A protein surface that mixes aromatic rings with acidic and basic side chains poses a chemical problem: a binder must cover the nonpolar parts without burying a charge that has no partner. The largely helical site considered here, on dihydroneopterin aldolase from an unclassified Ferrovum, was such a surface, and the binder was a nanobody. Every structure and binding outcome below was computed rather than measured.

Target sequence: MSHYTCTIEDLHATVHLGVHAFEKTGPQDILVNVTLTIPFQAMRKIKQLSDTVDYEPIRDFIQGWSKKEHVELIEHLLHDLVDFCFNDQRVAHVAASIKKTAVFSEVDGVGIGVSTTRSDWQHLQGAREIT

Starting nanobody: DVQLQESGGGLVQAGGSLRLSCAASGSILRFSSMGWWRQAPGKEREFVARIFWNDYTNLADSVKGRFTISIDSAENTLALQMNRLKPEDTAVYYCFAYDGRSYWGQGTQVTVSS

Residues are numbered sequentially along each chain, not by an antibody convention. All mutations were in the nanobody, and each design was compared with the parent sequence, the best obtained up to that point. Initially, CDR2 lay against the target's Phe61, Trp65 and Phe84, with further contacts from CDR1, CDR3 and the framework.

## Design 1

With leucine 29 to phenylalanine, arginine 30 to glutamate and tryptophan 53 to isoleucine, the design was predicted to underperform the parent sequence by a wide margin. Neither CDR1 residue, Leu29 or Arg30, had made a steady contact, whereas Trp53 in CDR2 had rested against target Gly64, Trp65 and Lys68. Isoleucine offers less surface than an indole ring, but no reliable complex emerged to show which change mattered.

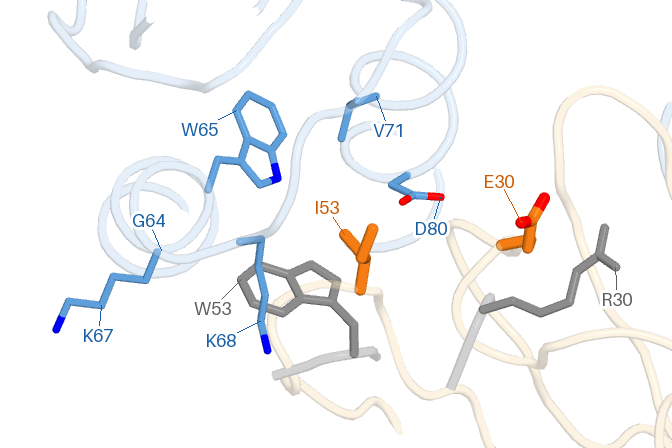
Tryptophan 53 to isoleucine and arginine 30 to glutamate near target Trp65 and Lys68, with old side chains gray, new ones orange and target residues blue. Throughout, dashed lines are the polar contacts of just the one model drawn; some don't hold up in repeat predictions, and the text doesn't count them.

## Design 2

Leucine 29 to phenylalanine, tryptophan 53 to isoleucine and serine 102 to aspartate rendered the binder far less potent in the prediction. Ser102 in CDR3 had no steady partner to lose, and the binding geometry was again uncertain. The mutations shared with Design 1 may have suited this particular parent poorly, although neither was tested alone.

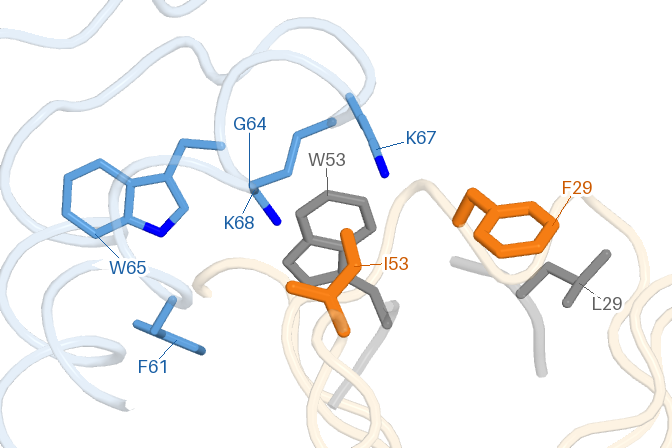
Tryptophan 53 to isoleucine and leucine 29 to phenylalanine near target Phe61, Trp65 and Lys68.

## Design 3

Applied to the parent sequence, serine 32 to asparagine, asparagine 58 to phenylalanine and tyrosine 98 to arginine strongly disfavored modelled binding. Ser32 in CDR1 had hydrogen-bonded to target Asp80, Asn58 in CDR2 had done so to target Asn87, and Tyr98 in CDR3 had leaned on target His79. Phenylalanine cannot replace an amide's hydrogen bond, one possible reason why the design found no settled position.

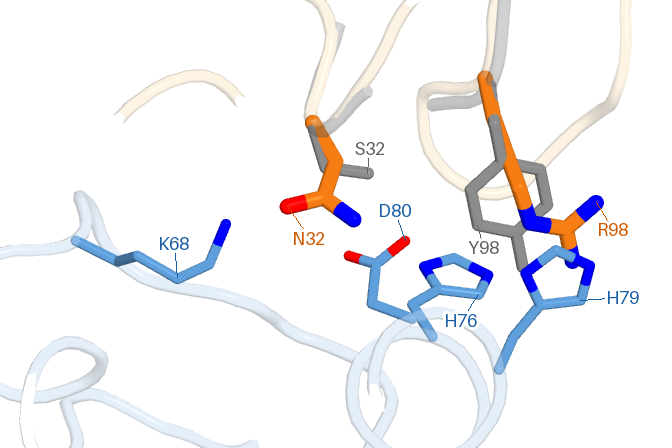
Tyrosine 98 to arginine and serine 32 to asparagine, laid onto the parent pose near target His79 and Asp80.

## Design 4

Under tryptophan 53 to aspartate, asparagine 58 to glutamine and tyrosine 98 to threonine, interaction with the target was expected to be heavily disfavored. Two aromatic residues gave way to small polar ones, and the amide facing target Asn87 was lengthened. Lost packing was a plausible cause, but the modelled complex was too uncertain to confirm it.

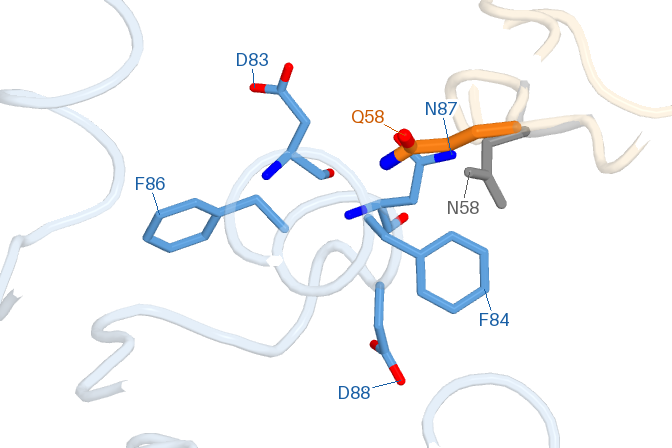
Asparagine 58 to glutamine, laid onto the parent pose near target Phe84 and Asn87.

## Design 5

The design carrying phenylalanine 52 to tyrosine, aspartate 55 to glycine and aspartate 99 to glycine fell far short of the parent sequence in predicted binding. Phe52 in CDR2 had nestled against target Phe61, Asp83 and Phe84, while the nanobody's two aspartates had little or no contact. No dependable arrangement was found. A buried hydroxyl can be costly, and glycines may have loosened both loops.

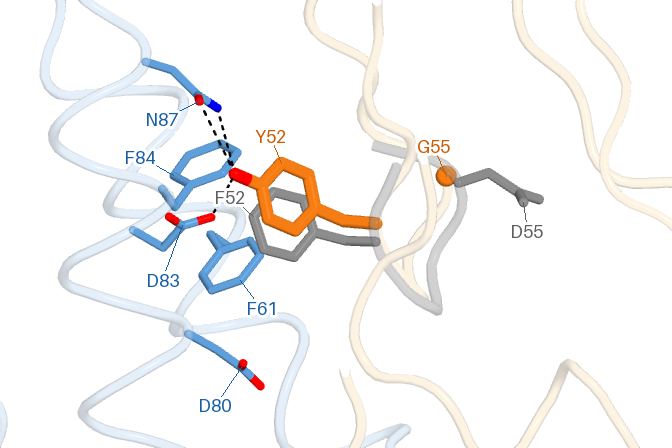
Phenylalanine 52 to tyrosine and aspartate 55 to glycine near target Phe61, Asp83 and Phe84.

## Design 6

Tryptophan 53 to glutamine, leucine 59 to tyrosine and aspartate 99 to asparagine made the binder less potent by computation. Gln53 hydrogen-bonded to target Lys68 but gave up the indole's packing, the backbone of Asn99 bonded to target His76, and position 59 still only grazed target Asn87. The nanobody's Asn54 and Tyr56 gained bonds to the target backbone, but Asn58 lost its bond to Asn87, and framework contacts with target Gln89 and Gln125 disappeared. The new hydrogen bonds apparently did not repay these losses.

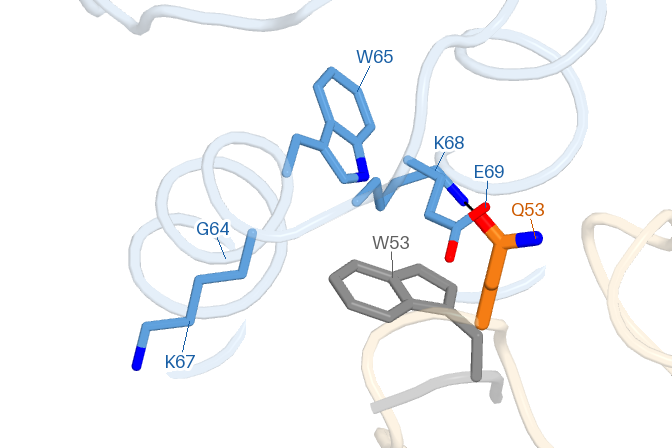
Tryptophan 53 to glutamine beside target Gly64, Trp65 and Lys68.

## Design 7

Introduced together, tryptophan 53 to valine, tyrosine 56 to arginine and aspartate 99 to asparagine sharply disfavored predicted binding. Tyr56 in CDR2 had covered target Phe84. Placing a charge there while shrinking residue 53 may have weakened the loop's nonpolar face, though the design could not be placed with any certainty.

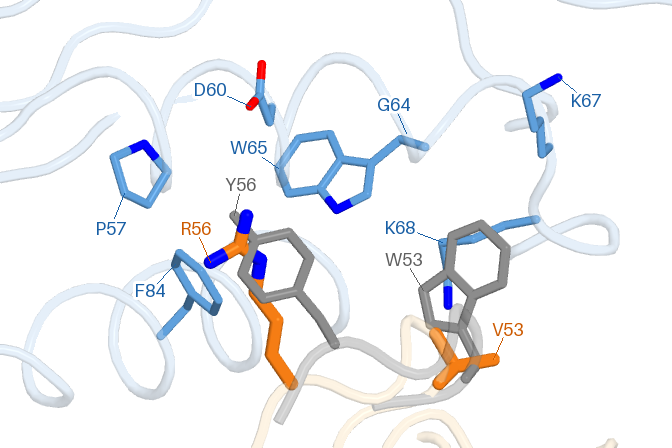
Tyrosine 56 to arginine and tryptophan 53 to valine near target Asp60, Trp65 and Phe84.

## Design 8

With phenylalanine 52 to serine, tyrosine 56 to histidine and glycine 100 to leucine, the computed interaction was greatly disfavored. Both residues that had packed against target Phe84 became smaller and more polar, and Gly100 in CDR3, which had only brushed target His76, gained bulk. The binding mode was unresolved; poorer coverage of Phe84 was a reasonable suspect.

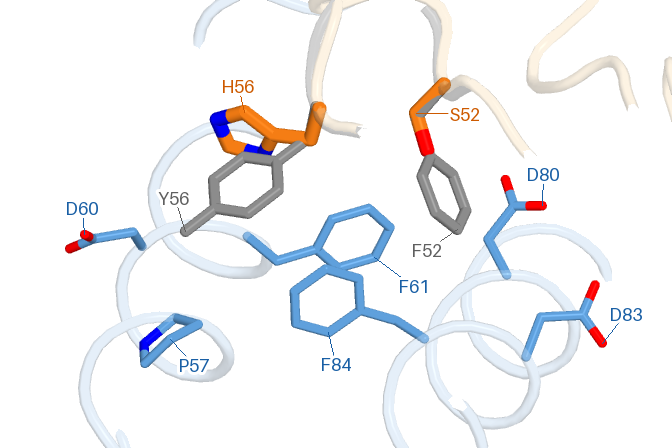
Phenylalanine 52 to serine and tyrosine 56 to histidine, laid onto the parent pose near target Phe61 and Phe84.

## Design 9

The combination of phenylalanine 52 to histidine, tyrosine 98 to phenylalanine and glycine 100 to asparagine was predicted to underperform the parent sequence severely. Position 98 kept the ring that had met target His79, but position 52 now offered a polar imidazole to the target's two phenylalanines. That mismatch, or a less flexible CDR3, might explain the lack of a well-defined complex.

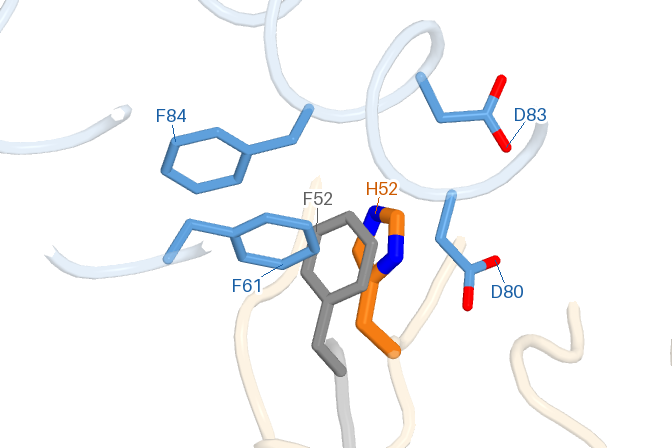
Phenylalanine 52 to histidine among target Phe61, Asp80, Asp83 and Phe84.

## Design 10

Phenylalanine 52 to tryptophan, tyrosine 56 to leucine and serine 102 to aspartate rendered the binder more potent in the prediction. Trp52 kept the contacts with target Phe61, Asp83 and Phe84 and extended to Asp80. Leu56 still covered Phe84, so that contact did not require a ring. Asp102 formed a salt bridge with target Arg128, where serine had made no steady contact. Elsewhere, the nanobody's Tyr98 reached target Asp80, and its Asp61 left target Gln89.

Broader packing and the new charge pair could both have contributed. All three mutations were carried forward into the new parent sequence.

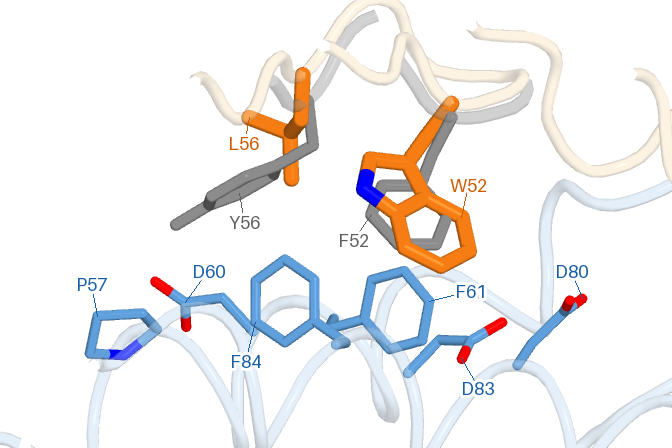
Phenylalanine 52 to tryptophan and tyrosine 56 to leucine against target Phe61, Asp80, Asp83 and Phe84.

## Design 11

Applied to this parent, tryptophan 52 to phenylalanine, tryptophan 53 to isoleucine and tyrosine 98 to arginine favored modelled binding. The nanobody shifted on the target. Phe52 retained target Phe61 and Phe84, exchanging Asp80 and Asp83 for Asn87. Ile53 kept target Gly64 and Lys68, added Phe61, and bonded through its backbone to Lys67. Arg98 stayed against target His79 and formed a salt bridge with Asp83, despite lying near the like charge of Arg128.

CDR1 also engaged, with Ser27 meeting target Glu69, the Arg30 backbone bonding to Lys68, and Ser32 touching Phe61. The nanobody's Arg50, Asn58 and Asp102 each lost some packing. Ile53 and Arg98 had both appeared in much poorer designs, so their value seemingly depended on the surrounding sequence and pose. This design became the parent sequence.

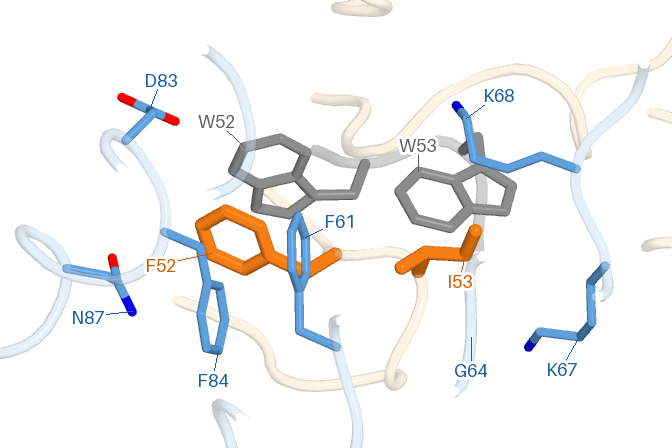
Tryptophan 52 to phenylalanine and tryptophan 53 to isoleucine near target Phe61, Gly64, Lys68 and Phe84.

## Design 12

Under leucine 29 to phenylalanine, arginine 30 to glutamate and phenylalanine 52 to tryptophan, interaction with the target was expected to be favored. Trp52 added target Asp83 to the phenylalanine's contacts. Glu30 kept the backbone bond to target Lys68, packed against that lysine and bonded to the backbone of Glu69, although this brought two carboxylates close. Phe29 only grazed target Lys67. The nanobody lost the contacts of Ser27 with target Glu69, Arg50 with Asn87, and Arg98 with His79.

The same CDR1 pair had appeared in Design 1; perhaps glutamate was useful only once the loop lay beside Lys68. No mutation could be credited separately, and all three were retained in the parent sequence.

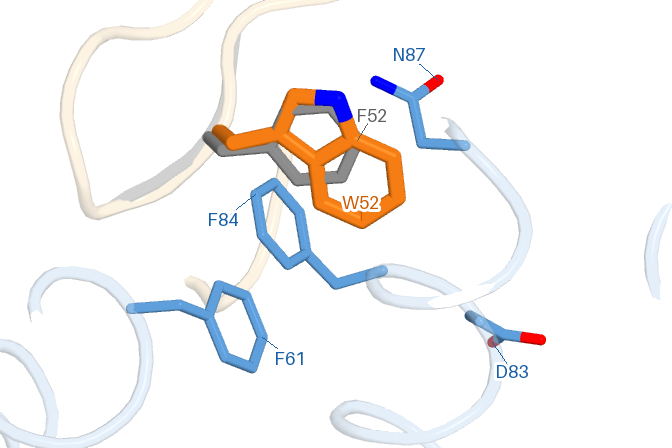
Phenylalanine 52 to tryptophan against target Phe61, Asp83, Phe84 and Asn87.

## Design 13

With asparagine 54 to valine, arginine 98 to tyrosine and aspartate 102 to glutamine, predicted binding fell far below that of the parent sequence. Asn54 in CDR2 had bonded to the backbone of target Pro57 and packed against Asp60, Phe61 and Phe84. Arg98 had formed salt bridges with target Asp83 and Glu129, while Asp102 had become peripheral. Valine and tyrosine could not reproduce those polar interactions, which may be why no credible complex formed.

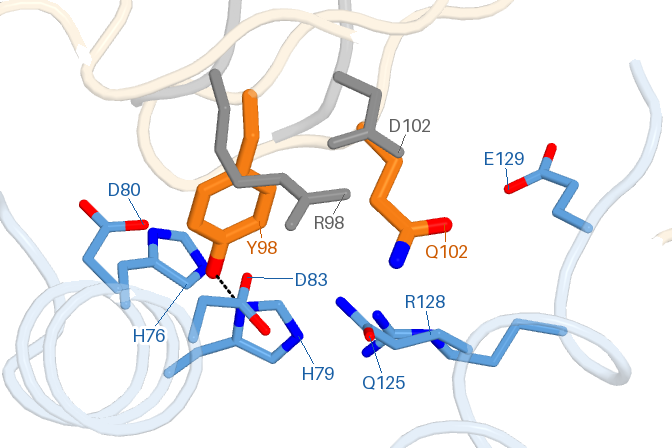
Arginine 98 to tyrosine and aspartate 102 to glutamine near target Asp83, Arg128 and Glu129.

## Design 14

Tryptophan 52 to proline, isoleucine 53 to leucine and glycine 100 to glutamate left the binder much less potent by computation. Proline removed the ring covering target Phe61 and Phe84, and leucine reshaped the neighboring contact. The Gly100 backbone had bonded to target Asp80 and Arg128, so glutamate may also have brought crowding or repulsion. The geometry was too doubtful to separate these effects.

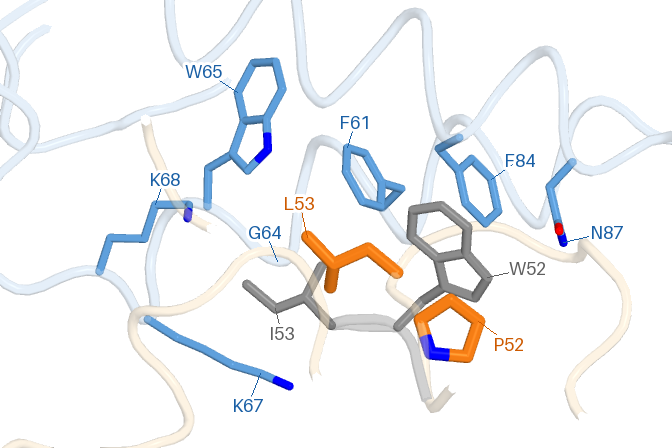
Isoleucine 53 to leucine and tryptophan 52 to proline, laid onto the parent pose near target Phe61, Lys68 and Phe84.

## Design 15

In the parent sequence, serine 32 to arginine, tryptophan 52 to serine and isoleucine 53 to valine strongly disfavored predicted binding. Ser32 had fitted against target Phe61 while bonding to Lys68 and Asp80. Arginine was possibly too large for that space, and the other mutations stripped nonpolar surface from CDR2. No convincing placement resulted.

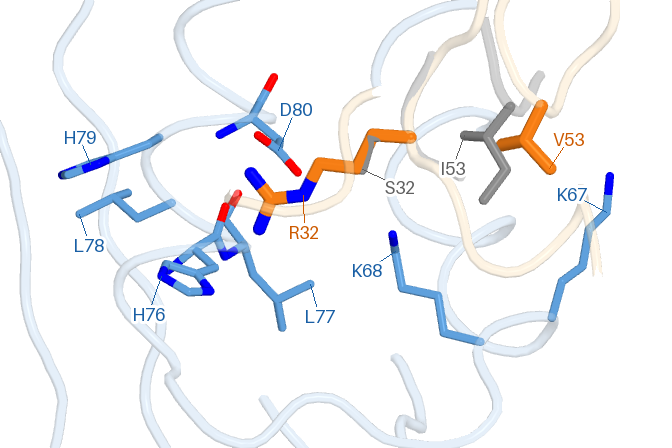
Serine 32 to arginine and isoleucine 53 to valine, laid onto the parent pose near target Lys68 and Asp80.

## Design 16

With phenylalanine 31 to isoleucine, serine 32 to lysine and asparagine 54 to proline, the modelled interaction was heavily disfavored. Phe31 in CDR1 had scarcely reached target Lys68. Lys32 could have crowded and repelled that lysine, while proline lacked the amide that Asn54 had offered target Pro57. With the complex poorly defined, these remained inferences.

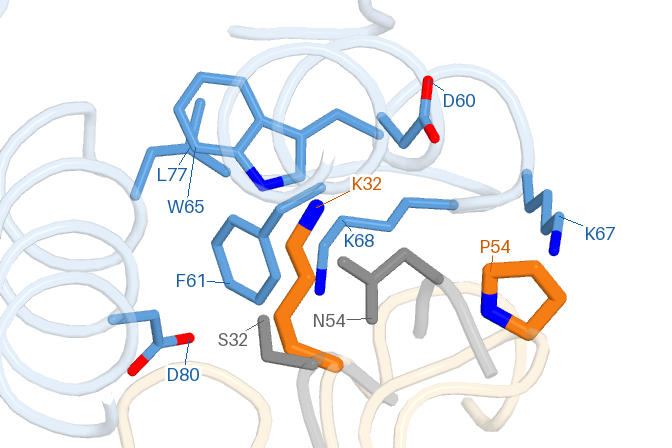
Serine 32 to lysine and asparagine 54 to proline, laid onto the parent pose near target Phe61, Lys68 and Asp80.

## Design 17

The design bearing tryptophan 52 to tyrosine, isoleucine 53 to phenylalanine and arginine 98 to tyrosine was predicted to underperform the parent sequence greatly. All three positions were now aromatic, yet no trustworthy pose was obtained. The salt bridges to target Asp83 and Glu129 were no longer possible, and the new CDR2 rings may have fitted poorly around target Phe61.

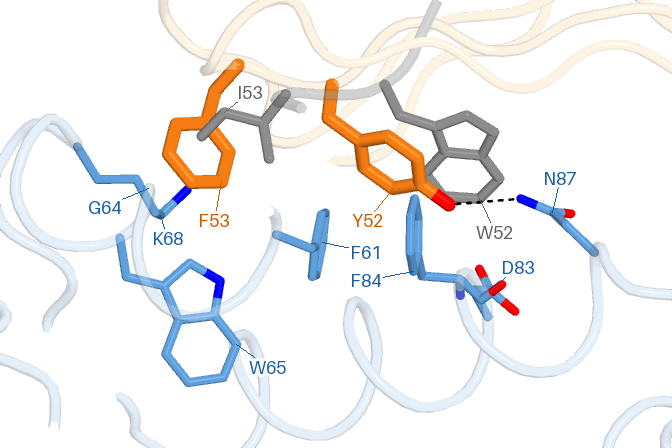
Tryptophan 52 to tyrosine and isoleucine 53 to phenylalanine near target Phe61, Trp65 and Phe84.

## What the site asked of a binder

Design 12 was the best overall, with a confidently modelled interface and far better predicted binding than the starting nanobody. It had acquired Phe29, Glu30, Trp52, Ile53, Leu56, Arg98 and Asp102.

Its sequence: DVQLQESGGGLVQAGGSLRLSCAASGSIFEFSSMGWWRQAPGKEREFVARIWINDLTNLADSVKGRFTISIDSAENTLALQMNRLKPEDTAVYYCFARDGRDYWGQGTQVTVSS

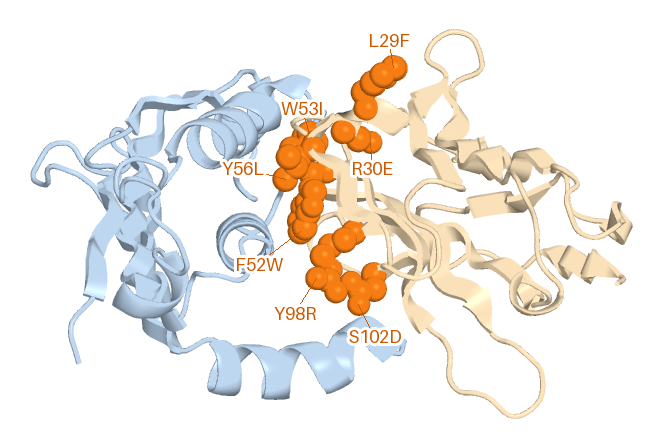
The whole final complex, with the target pale blue, the binder pale orange and side chains that differ from the start shown as orange spheres.

The predictions favored a nonpolar CDR2 face over target Phe61 and Phe84: tryptophan or phenylalanine at position 52, leucine at 56 and, in the shifted pose, isoleucine at 53. Around it they favored compact polar residues, with Ser32 between target Lys68 and Asp80, Asn54 at the Pro57 backbone, and Asn58 at Asn87. Charges on the nanobody had opposite charges within reach: Arg98 paired with target Asp83 and Glu129, while Asp99 paired with Lys68 and Glu30 lay against it. Gly100 supplied backbone bonds to target Asp80 and Arg128.

The predictions argued against tyrosine, histidine, serine or proline at 52, larger residues at 32 or 100, replacement of Asn54 or Asn58, and a return to tyrosine at 98 once the salt bridges had formed. Because every design combined mutations, these preferences described side chains in context, and a mutation from a poorly scoring combination could still belong in a favored one on a different parent.